# Reshaping a minibinder against UPF0301 protein CL908_01355

A tryptophan on one strand of the bacterial UPF0301 protein CL908_01355 met both ends of the starting minibinder, touching its first residue and its last helix. Around it lay hydrophobic side chains and acidic loops.

Target: MSRSELCSSLLVAMPQLSDPNFRRAVVLLVHHDAESTFGLVLNRDVELSVRELCESLEFHWNGHPTAEVNWGGPVESNIGWLLFQDDLDTVLAEEVEDGQVSRLEGELCFAGSMDVLRQLAEHPPSDLRIFLGYAGWGSGQLESELAQGAWVVAPLSPEVVFDIPNDEMWDHVLRAMKIDPATLISTAGVH

Starting binder, 63 residues: MIEFDLEKLTKRYGKPSRFLYRIKKENEEAGESGSYYNRLANDPEATAEFRKRIEKILESFSR

Modelled complex:
Amino acid sequence: MSRSELCSSLLVAMPQLSDPNFRRAVVLLVHHDAESTFGLVLNRDVELSVRELCESLEFHWNGHPTAEVNWGGPVESNIGWLLFQDDLDTVLAEEVEDGQVSRLEGELCFAGSMDVLRQLAEHPPSDLRIFLGYAGWGSGQLESELAQGAWVVAPLSPEVVFDIPNDEMWDHVLRAMKIDPATLISTAGVH
Amino acid sequence: MIEFDLEKLTKRYGKPSRFLYRIKKENEEAGESGSYYNRLANDPEATAEFRKRIEKILESFSR
């Protein structure tokens, strides 16, 4: 199956999606094909600093002392993932093995390897987010949820990923699509 | 894969967050009955298989 047109899109949770993991969630789709979909919830915090995470891995964190880790979804909360920007392939000081960094769109990069984390912790770029856990869909599951109106699909925006606060992101993406969030609350009817 | 020890983090720094704890309990209570719920979170064998697929997908990307 070829890469889906949904790869590198944002899913915005609608009120009829009752799963507490995804209430008001904005999810970045990293991969989508006929058998599986992998994404990261962008707008949920974990009360854990990047420094604390790095110390638990026996790394020193050279970035902002208050940088915080995010929750990427309900699956495998002990597994970490990285989103960062690298527009000139200069962010990583050392070569990494092929496939350790995926370029999603433009300068946006995705990684999940310890080698990449170690290099980013030593020389952190300004646009870097670290996530615990991920969201996964099985075969046909996302398509069914889309057909039921559970998600709005929005285009990927690095500004949303790095510049919009987590607690403003859901509203921000909807308004960028000309959807007034207040109308969703008043017209959902069932709550 | 970036893997860390949630028990070690909890013991050293307190619980990672009340959010993670609440989500874990809600997932355990919901089981497979939640509508639109991500089934992988409640199925360790399916989760392990999915992770292997993710690792293969990541290896197929090139810069």

Every structure and binding verdict here came from computation, and none from experiment. Each mutant was compared with the baseline, the best design up to that point.

## Y13R/A41G

Predicted binding was reduced by Y13R/A41G. The binder's loop residue Y13 had rested against target E52 and hydrogen-bonded to E55, while A41 in helix 3 only grazed target P74. The mutant could not be placed reliably, leaving the cause unclear, although arginine might have seemed suited to those glutamates.

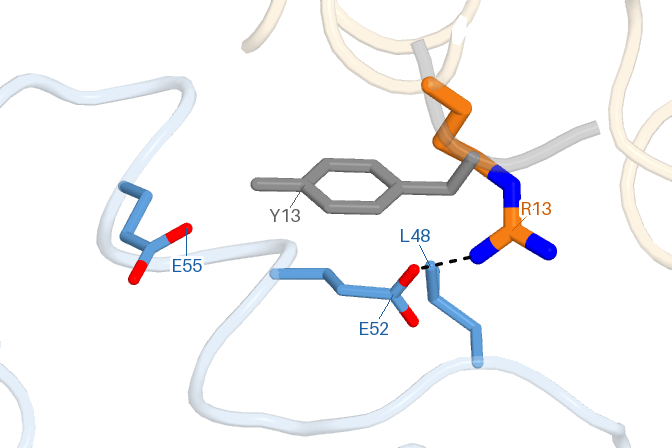
Y13R near target L48, E52 and E55, with the old side chain gray, the new one orange and target residues blue. Each close-up shows one of several predicted models, with close polar atoms joined by dashes; a bond that most other predictions lack is treated as absent in the text.

## S35K/Y36W

With S35K/Y36W, predicted binding was essentially unchanged. Lysine gave up the loop serine's faint contact with target D19, and tryptophan in helix 3 traded tyrosine's packing against target E145 for a brush with Q141. Binder K15 gained a salt bridge to target E52. Neither replacement was kept.

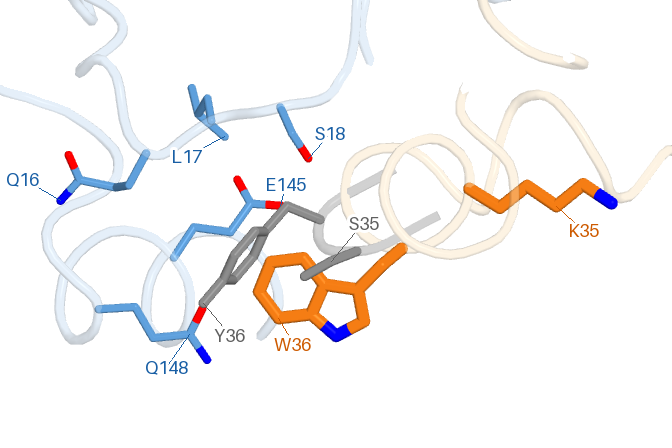
S35K/Y36W beside target L17, E145 and Q148.

## L40I

L40I was expected to enhance affinity and became the baseline. Local contacts did not explain this: leucine in helix 3 had lain against target V75 and G136, whereas isoleucine found no lasting partner. Binder K15 gained contacts with target E47, L48 and E52, while F19 and L20 lost theirs with target R44 and V46, suggesting that the binder had settled differently.

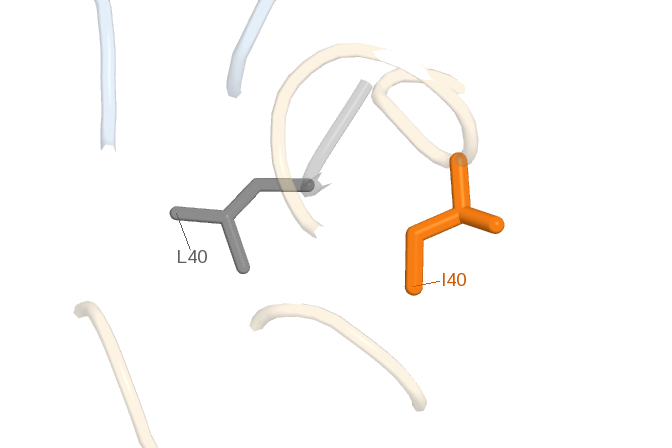
L40I with the old binder overlaid on the new pose and no target residue near enough to draw.

## E26A/N38S/I54L

The E26A/N38S/I54L mutant was expected to reduce affinity and was dropped. Alanine in helix 2 loosened the contact with target P20. In helix 3, N38 had touched target F22 and P74 and hydrogen-bonded to the G136 backbone; serine bonded to target D19 instead. Leucine in helix 4 kept isoleucine's partners, target F38, W81 and Y134, so the smaller side chains were likelier causes, though neither was isolated.

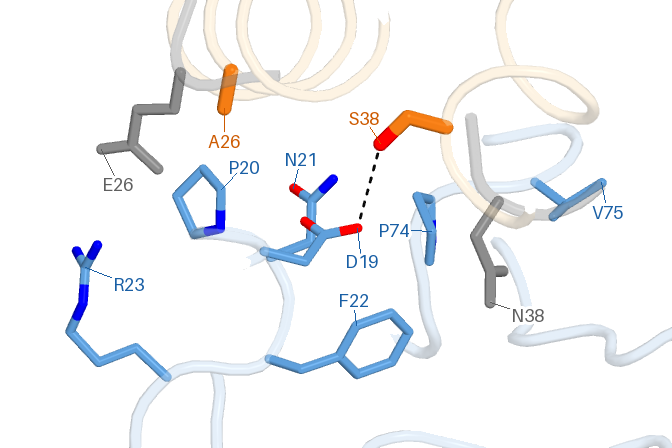
E26A/N38S among target D19, P20, N21, F22 and P74.

## K15M/N38L/R51N

Predicted binding fell sharply with K15M/N38L/R51N, and no dependable pose emerged. The replacements removed the charges that paired K15 in helix 2 with target E52 and R51 in helix 4 with target E76, along with the amide that linked N38 to target G136. Losing these polar links together probably mattered, but their shares could not be separated.

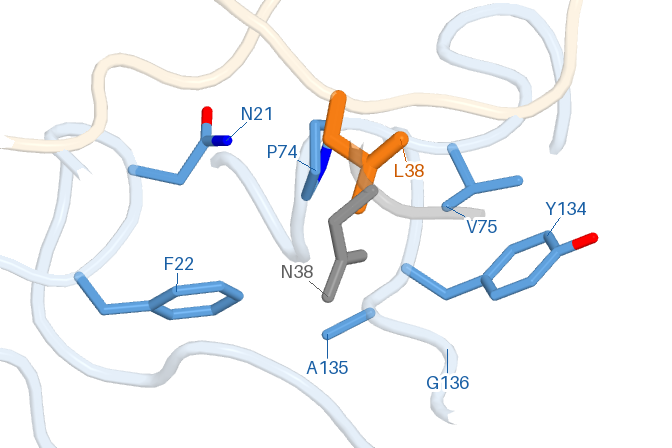
N38L overlaid on the earlier pose, near target F22, P74 and G136.

## P16F/Y36P

P16F/Y36P improved predicted binding, and both were carried forward. In helix 2, P16 had touched only target V46. Phenylalanine also reached target L48 and L132 and formed a backbone hydrogen bond with E47. Its ring suited that hydrophobic patch, and replacing proline freed a backbone NH. Position 36 stayed in marginal contact with target Q141.

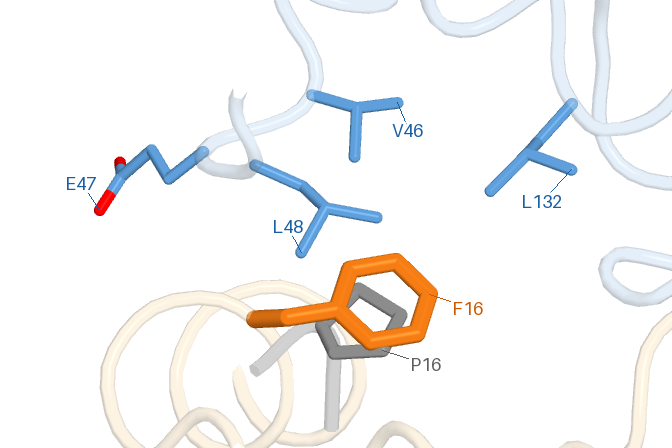
P16F against target V46, E47, L48 and L132.

## F4T

F4T was expected to reduce affinity. In the binder's N-terminal loop, phenylalanine had contacted target L53, L57, N78, G80 and L132. Threonine kept the backbone pairing with target N78 and added a hydrogen bond there, but no longer reached G80 or L132. A polar bond apparently could not compensate for a poorly filled hydrophobic pocket, and F4 stayed.

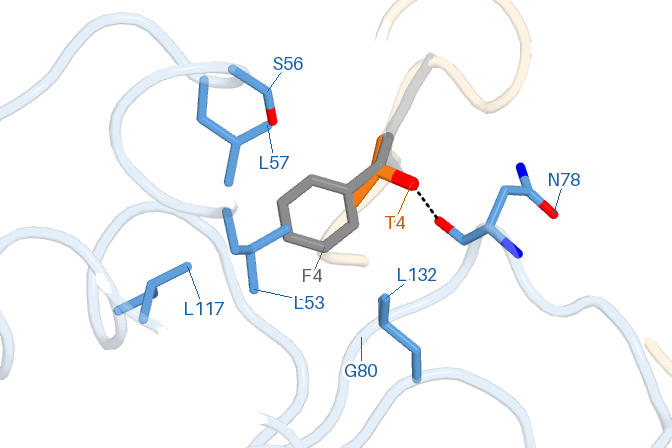
F4T amid target L53, L57, N78, G80 and L132.

## Y13M/S35Y

Predicted binding declined with Y13M/S35Y. Methionine retained Y13's contact with target E52 but lost L48 and the hydrogen bonds to E55 and the E52 backbone. Tyrosine at 35 exchanged serine's bond to target D19 for contacts with L17, Q148 and A150. Binder R22 also lost its salt bridge to target E47 and approached the like-charged R44. Either replacement could have been responsible.

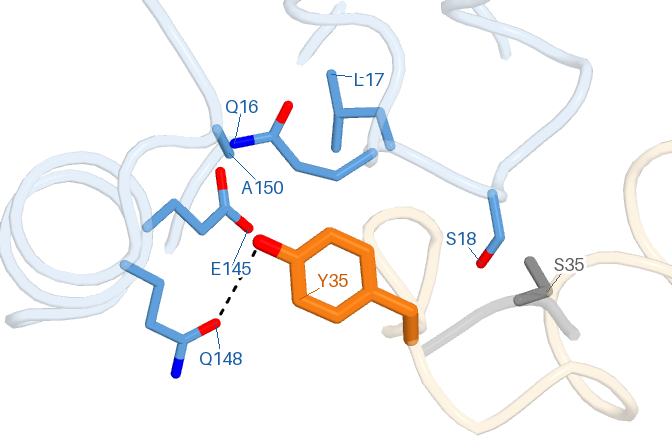
S35Y near target L17, Q148 and A150, with the old binder overlaid on the new pose.

## P36Y

Restoring tyrosine through P36Y left predicted binding about the same, so proline remained. Tyrosine hydrogen-bonded to target Q148, where proline had only skimmed Q141. This tolerance suggested that P16F had supplied most of the earlier P16F/Y36P gain.

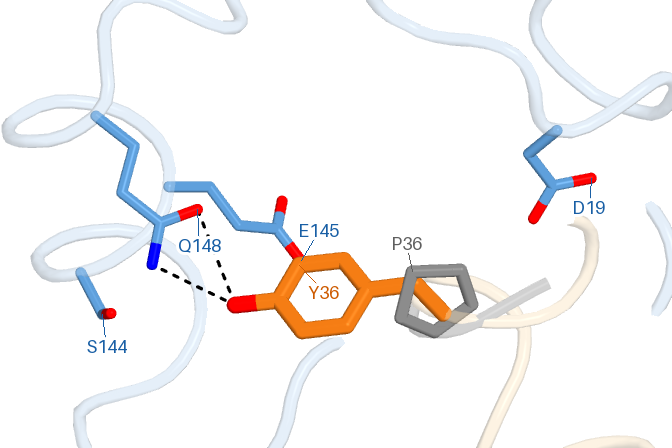
P36Y beside target S144, E145 and Q148.

## E3P/I54E

E3P/I54E was expected to reduce affinity severely, and the complex could not be modelled with confidence. Binder E3 had hydrogen-bonded to target N78 and touched I79; proline may have distorted this backbone-paired stretch. I54E put a charge where isoleucine had met target F38, W81 and Y134, an aromatic cluster ill suited to a carboxylate. Either could have sufficed.

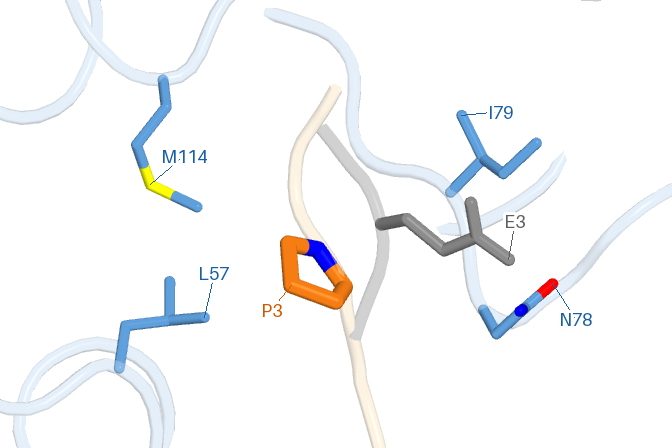
E3P near target L57, N78, I79 and M114.

## I23Q/I54L

Predicted binding improved with I23Q/I54L, which became the baseline. Glutamine in helix 2 preserved isoleucine's contact with target W71 and added a hydrogen bond to N21, fitting a spot both aromatic and polar. Leucine again met target F38, W81 and Y134, and binder N38 gained a bond to target D19. Neither replacement could be credited alone.

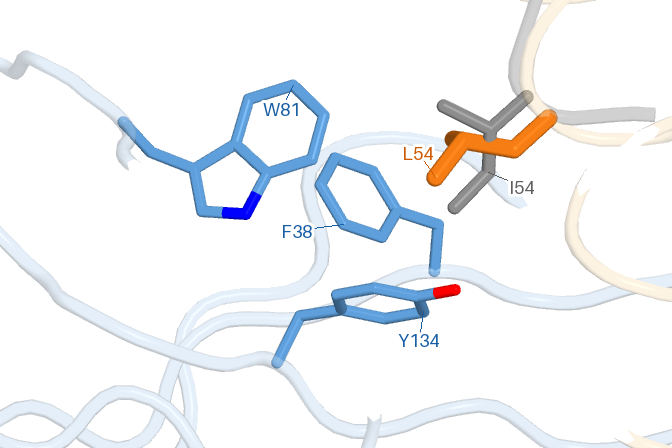
I54L against target F38, W81 and Y134.

## E26I/R39E

E26I/R39E made little difference to predicted binding and was not kept. Isoleucine settled against target P20, which glutamate had only approached. Glutamate at 39, in helix 3, lost arginine's slight contact with target Q141, and binder Y37 parted from target D19. These effects may have been minor or may have cancelled.

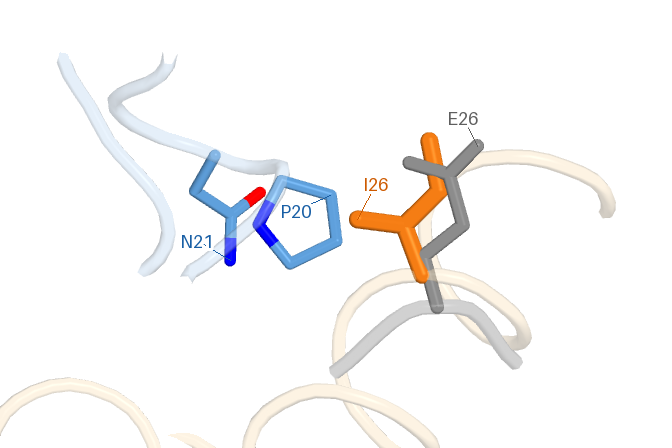
E26I next to target P20 and N21.

## N38G

On its own, N38G reduced predicted binding. Asparagine had by then been hydrogen-bonding to target D19 and N21, whereas glycine scarcely reached D19. Binder Y37 also lost target A150. Together with the serine and leucine mutants, this suggested that the position suited an amide, though glycine may also have loosened helix 3.

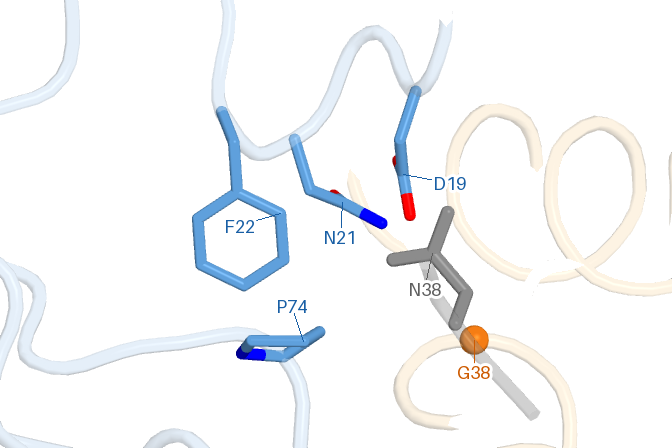
N38G near target D19, N21, F22 and P74.

## R51G/R53Y

R51G/R53Y, both in helix 4, was expected to reduce affinity. Glycine lost R51's packing and salt bridge with target E76. Tyrosine hydrogen-bonded to target D33 and touched S36, but could not reproduce R53's salt bridges to D33 and E35. This acidic surface probably preferred positive charge, and both arginines stayed.

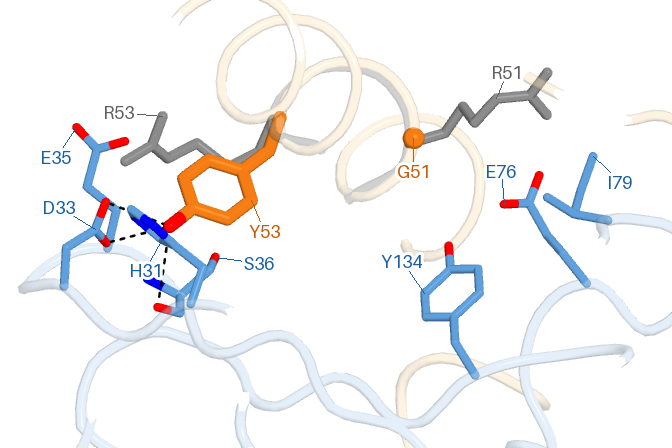
R51G/R53Y facing target D33, E35, S36 and E76.

## Y37P/T47R

Predicted binding held roughly steady with Y37P/T47R, and the baseline stood. In helix 3, Y37 had spanned target L17, D19, F22, E145 and A150, while proline made no persistent contact. Arginine in helix 4 added target V75 to threonine's contact with E76. That may have offset the loss, but the contacts did not settle the question.

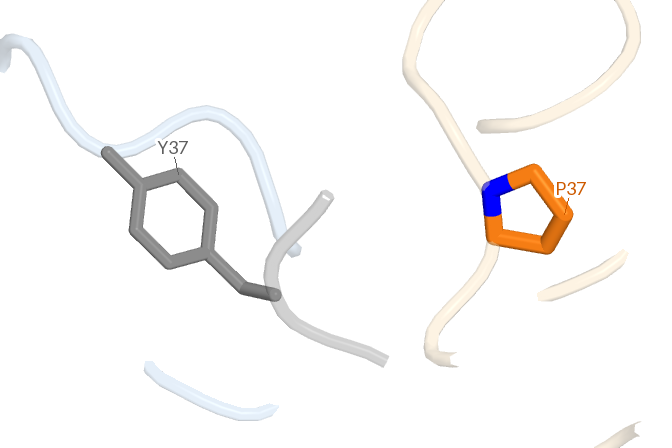
Y37P with the old binder overlaid on the new pose and no target residue within drawing range.

## I2K

A large drop in predicted binding followed I2K, which gave no trustworthy pose. Binder I2 had nestled against target L82, S113, M114 and L117, its backbone hydrogen-bonded to G80 and G112. Burying lysine's charge in this largely hydrophobic pocket would be costly and probably dislodged the N-terminal anchor.

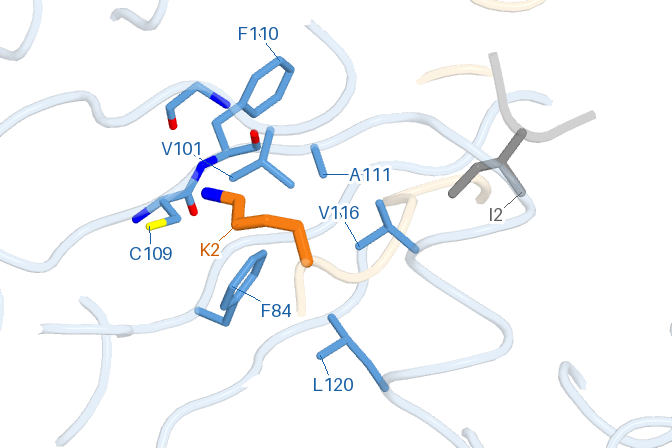
I2K overlaid on the earlier pose, with target F84, F110, V116 and L120.

## E26I/S33K/Y37L

E26I/S33K/Y37L was expected to enhance affinity, and all three were adopted. Isoleucine again rested on target P20, and loop position 33 had no stable partner before or after. Leucine at 37 kept target F22 and E145, released L17, D19 and A150, and reached W137. That hydrophobic contact was a plausible contributor, though no mutant isolated it.

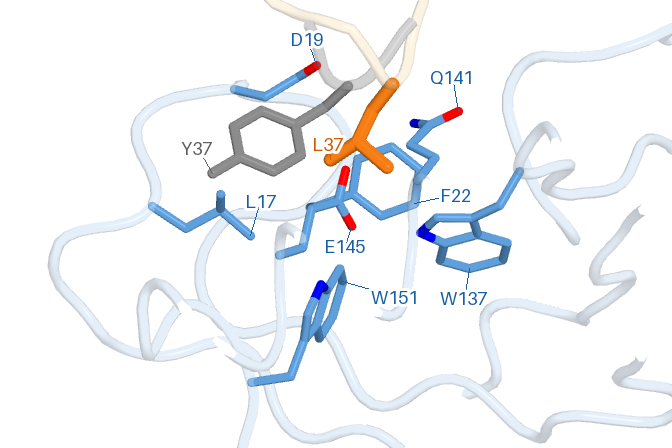
Y37L among target L17, F22, W137 and E145.

## L37P

L37P improved predicted binding and was kept. Proline retained target F22 and W137, left E145, and gained P74, A135 and G136. Binder S35 added contacts with target D19 and F22, and P36 reached target W137, although N38 lost its bond to D19. The compact ring may have drawn this segment closer. Proline had found no such seat in Y37P/T47R, so its fit apparently depended on the surrounding sequence.

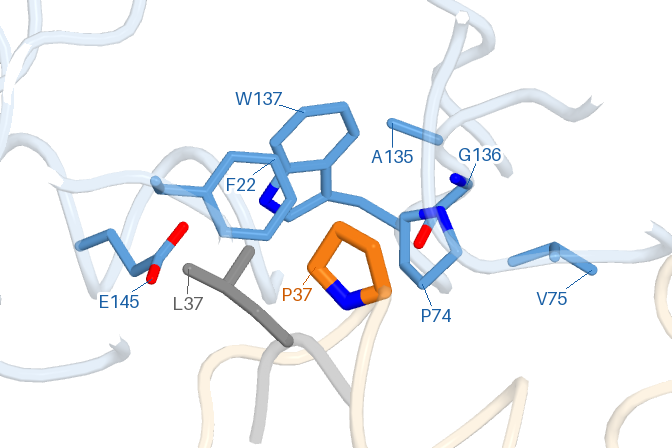
L37P against target F22, P74, A135, G136 and W137.

## What the target wanted

The L37P mutant was the best design overall, with a confidently modelled interface and predicted binding far better than at the start.

Final binder: MIEFDLEKLTKRYGKFSRFLYRQKKINEEAGEKGSPPNRIANDPEATAEFRKRLEKILESFSR

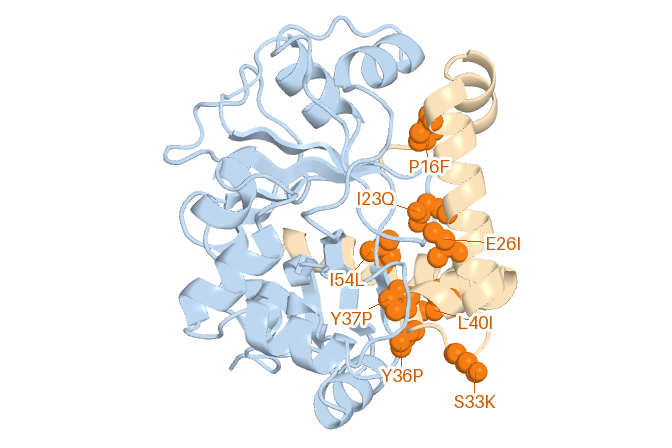
The final complex, with the target pale blue, the binder pale orange and side chains that differ from the start as orange spheres.

The predictions favored a hydrophobic N-terminal anchor, with binder I2 against target L82, M114 and L117, binder F4 against target L53, L57 and L132, and backbone pairing to target N78, G80 and G112. An aromatic ring at binder position 16 suited target V46, L48 and L132. In helix 4, hydrophobic F50, L54, L58 and F61 covered the face containing target F38, W81, F110 and Y134. Binder P37 fitted against target F22 and W137 in the final context, and isoleucine was preferred to leucine at 40, where it finally met target V75 and W137.

Around these anchors, the predictions favored an amide at binder position 38, near target D19 and N21. With less certainty, since these positions changed only in combination, they also favored tyrosine at 13 for target E52 and E55, glutamine at 23 for target W71, and arginines at 51 and 53 facing the target's acidic residues. Position 36 was comparatively tolerant. The clearest things to avoid were lysine at 2, a small polar side chain at 4 and glycine at 38, with proline at 3 and a charge at 54 also suspect.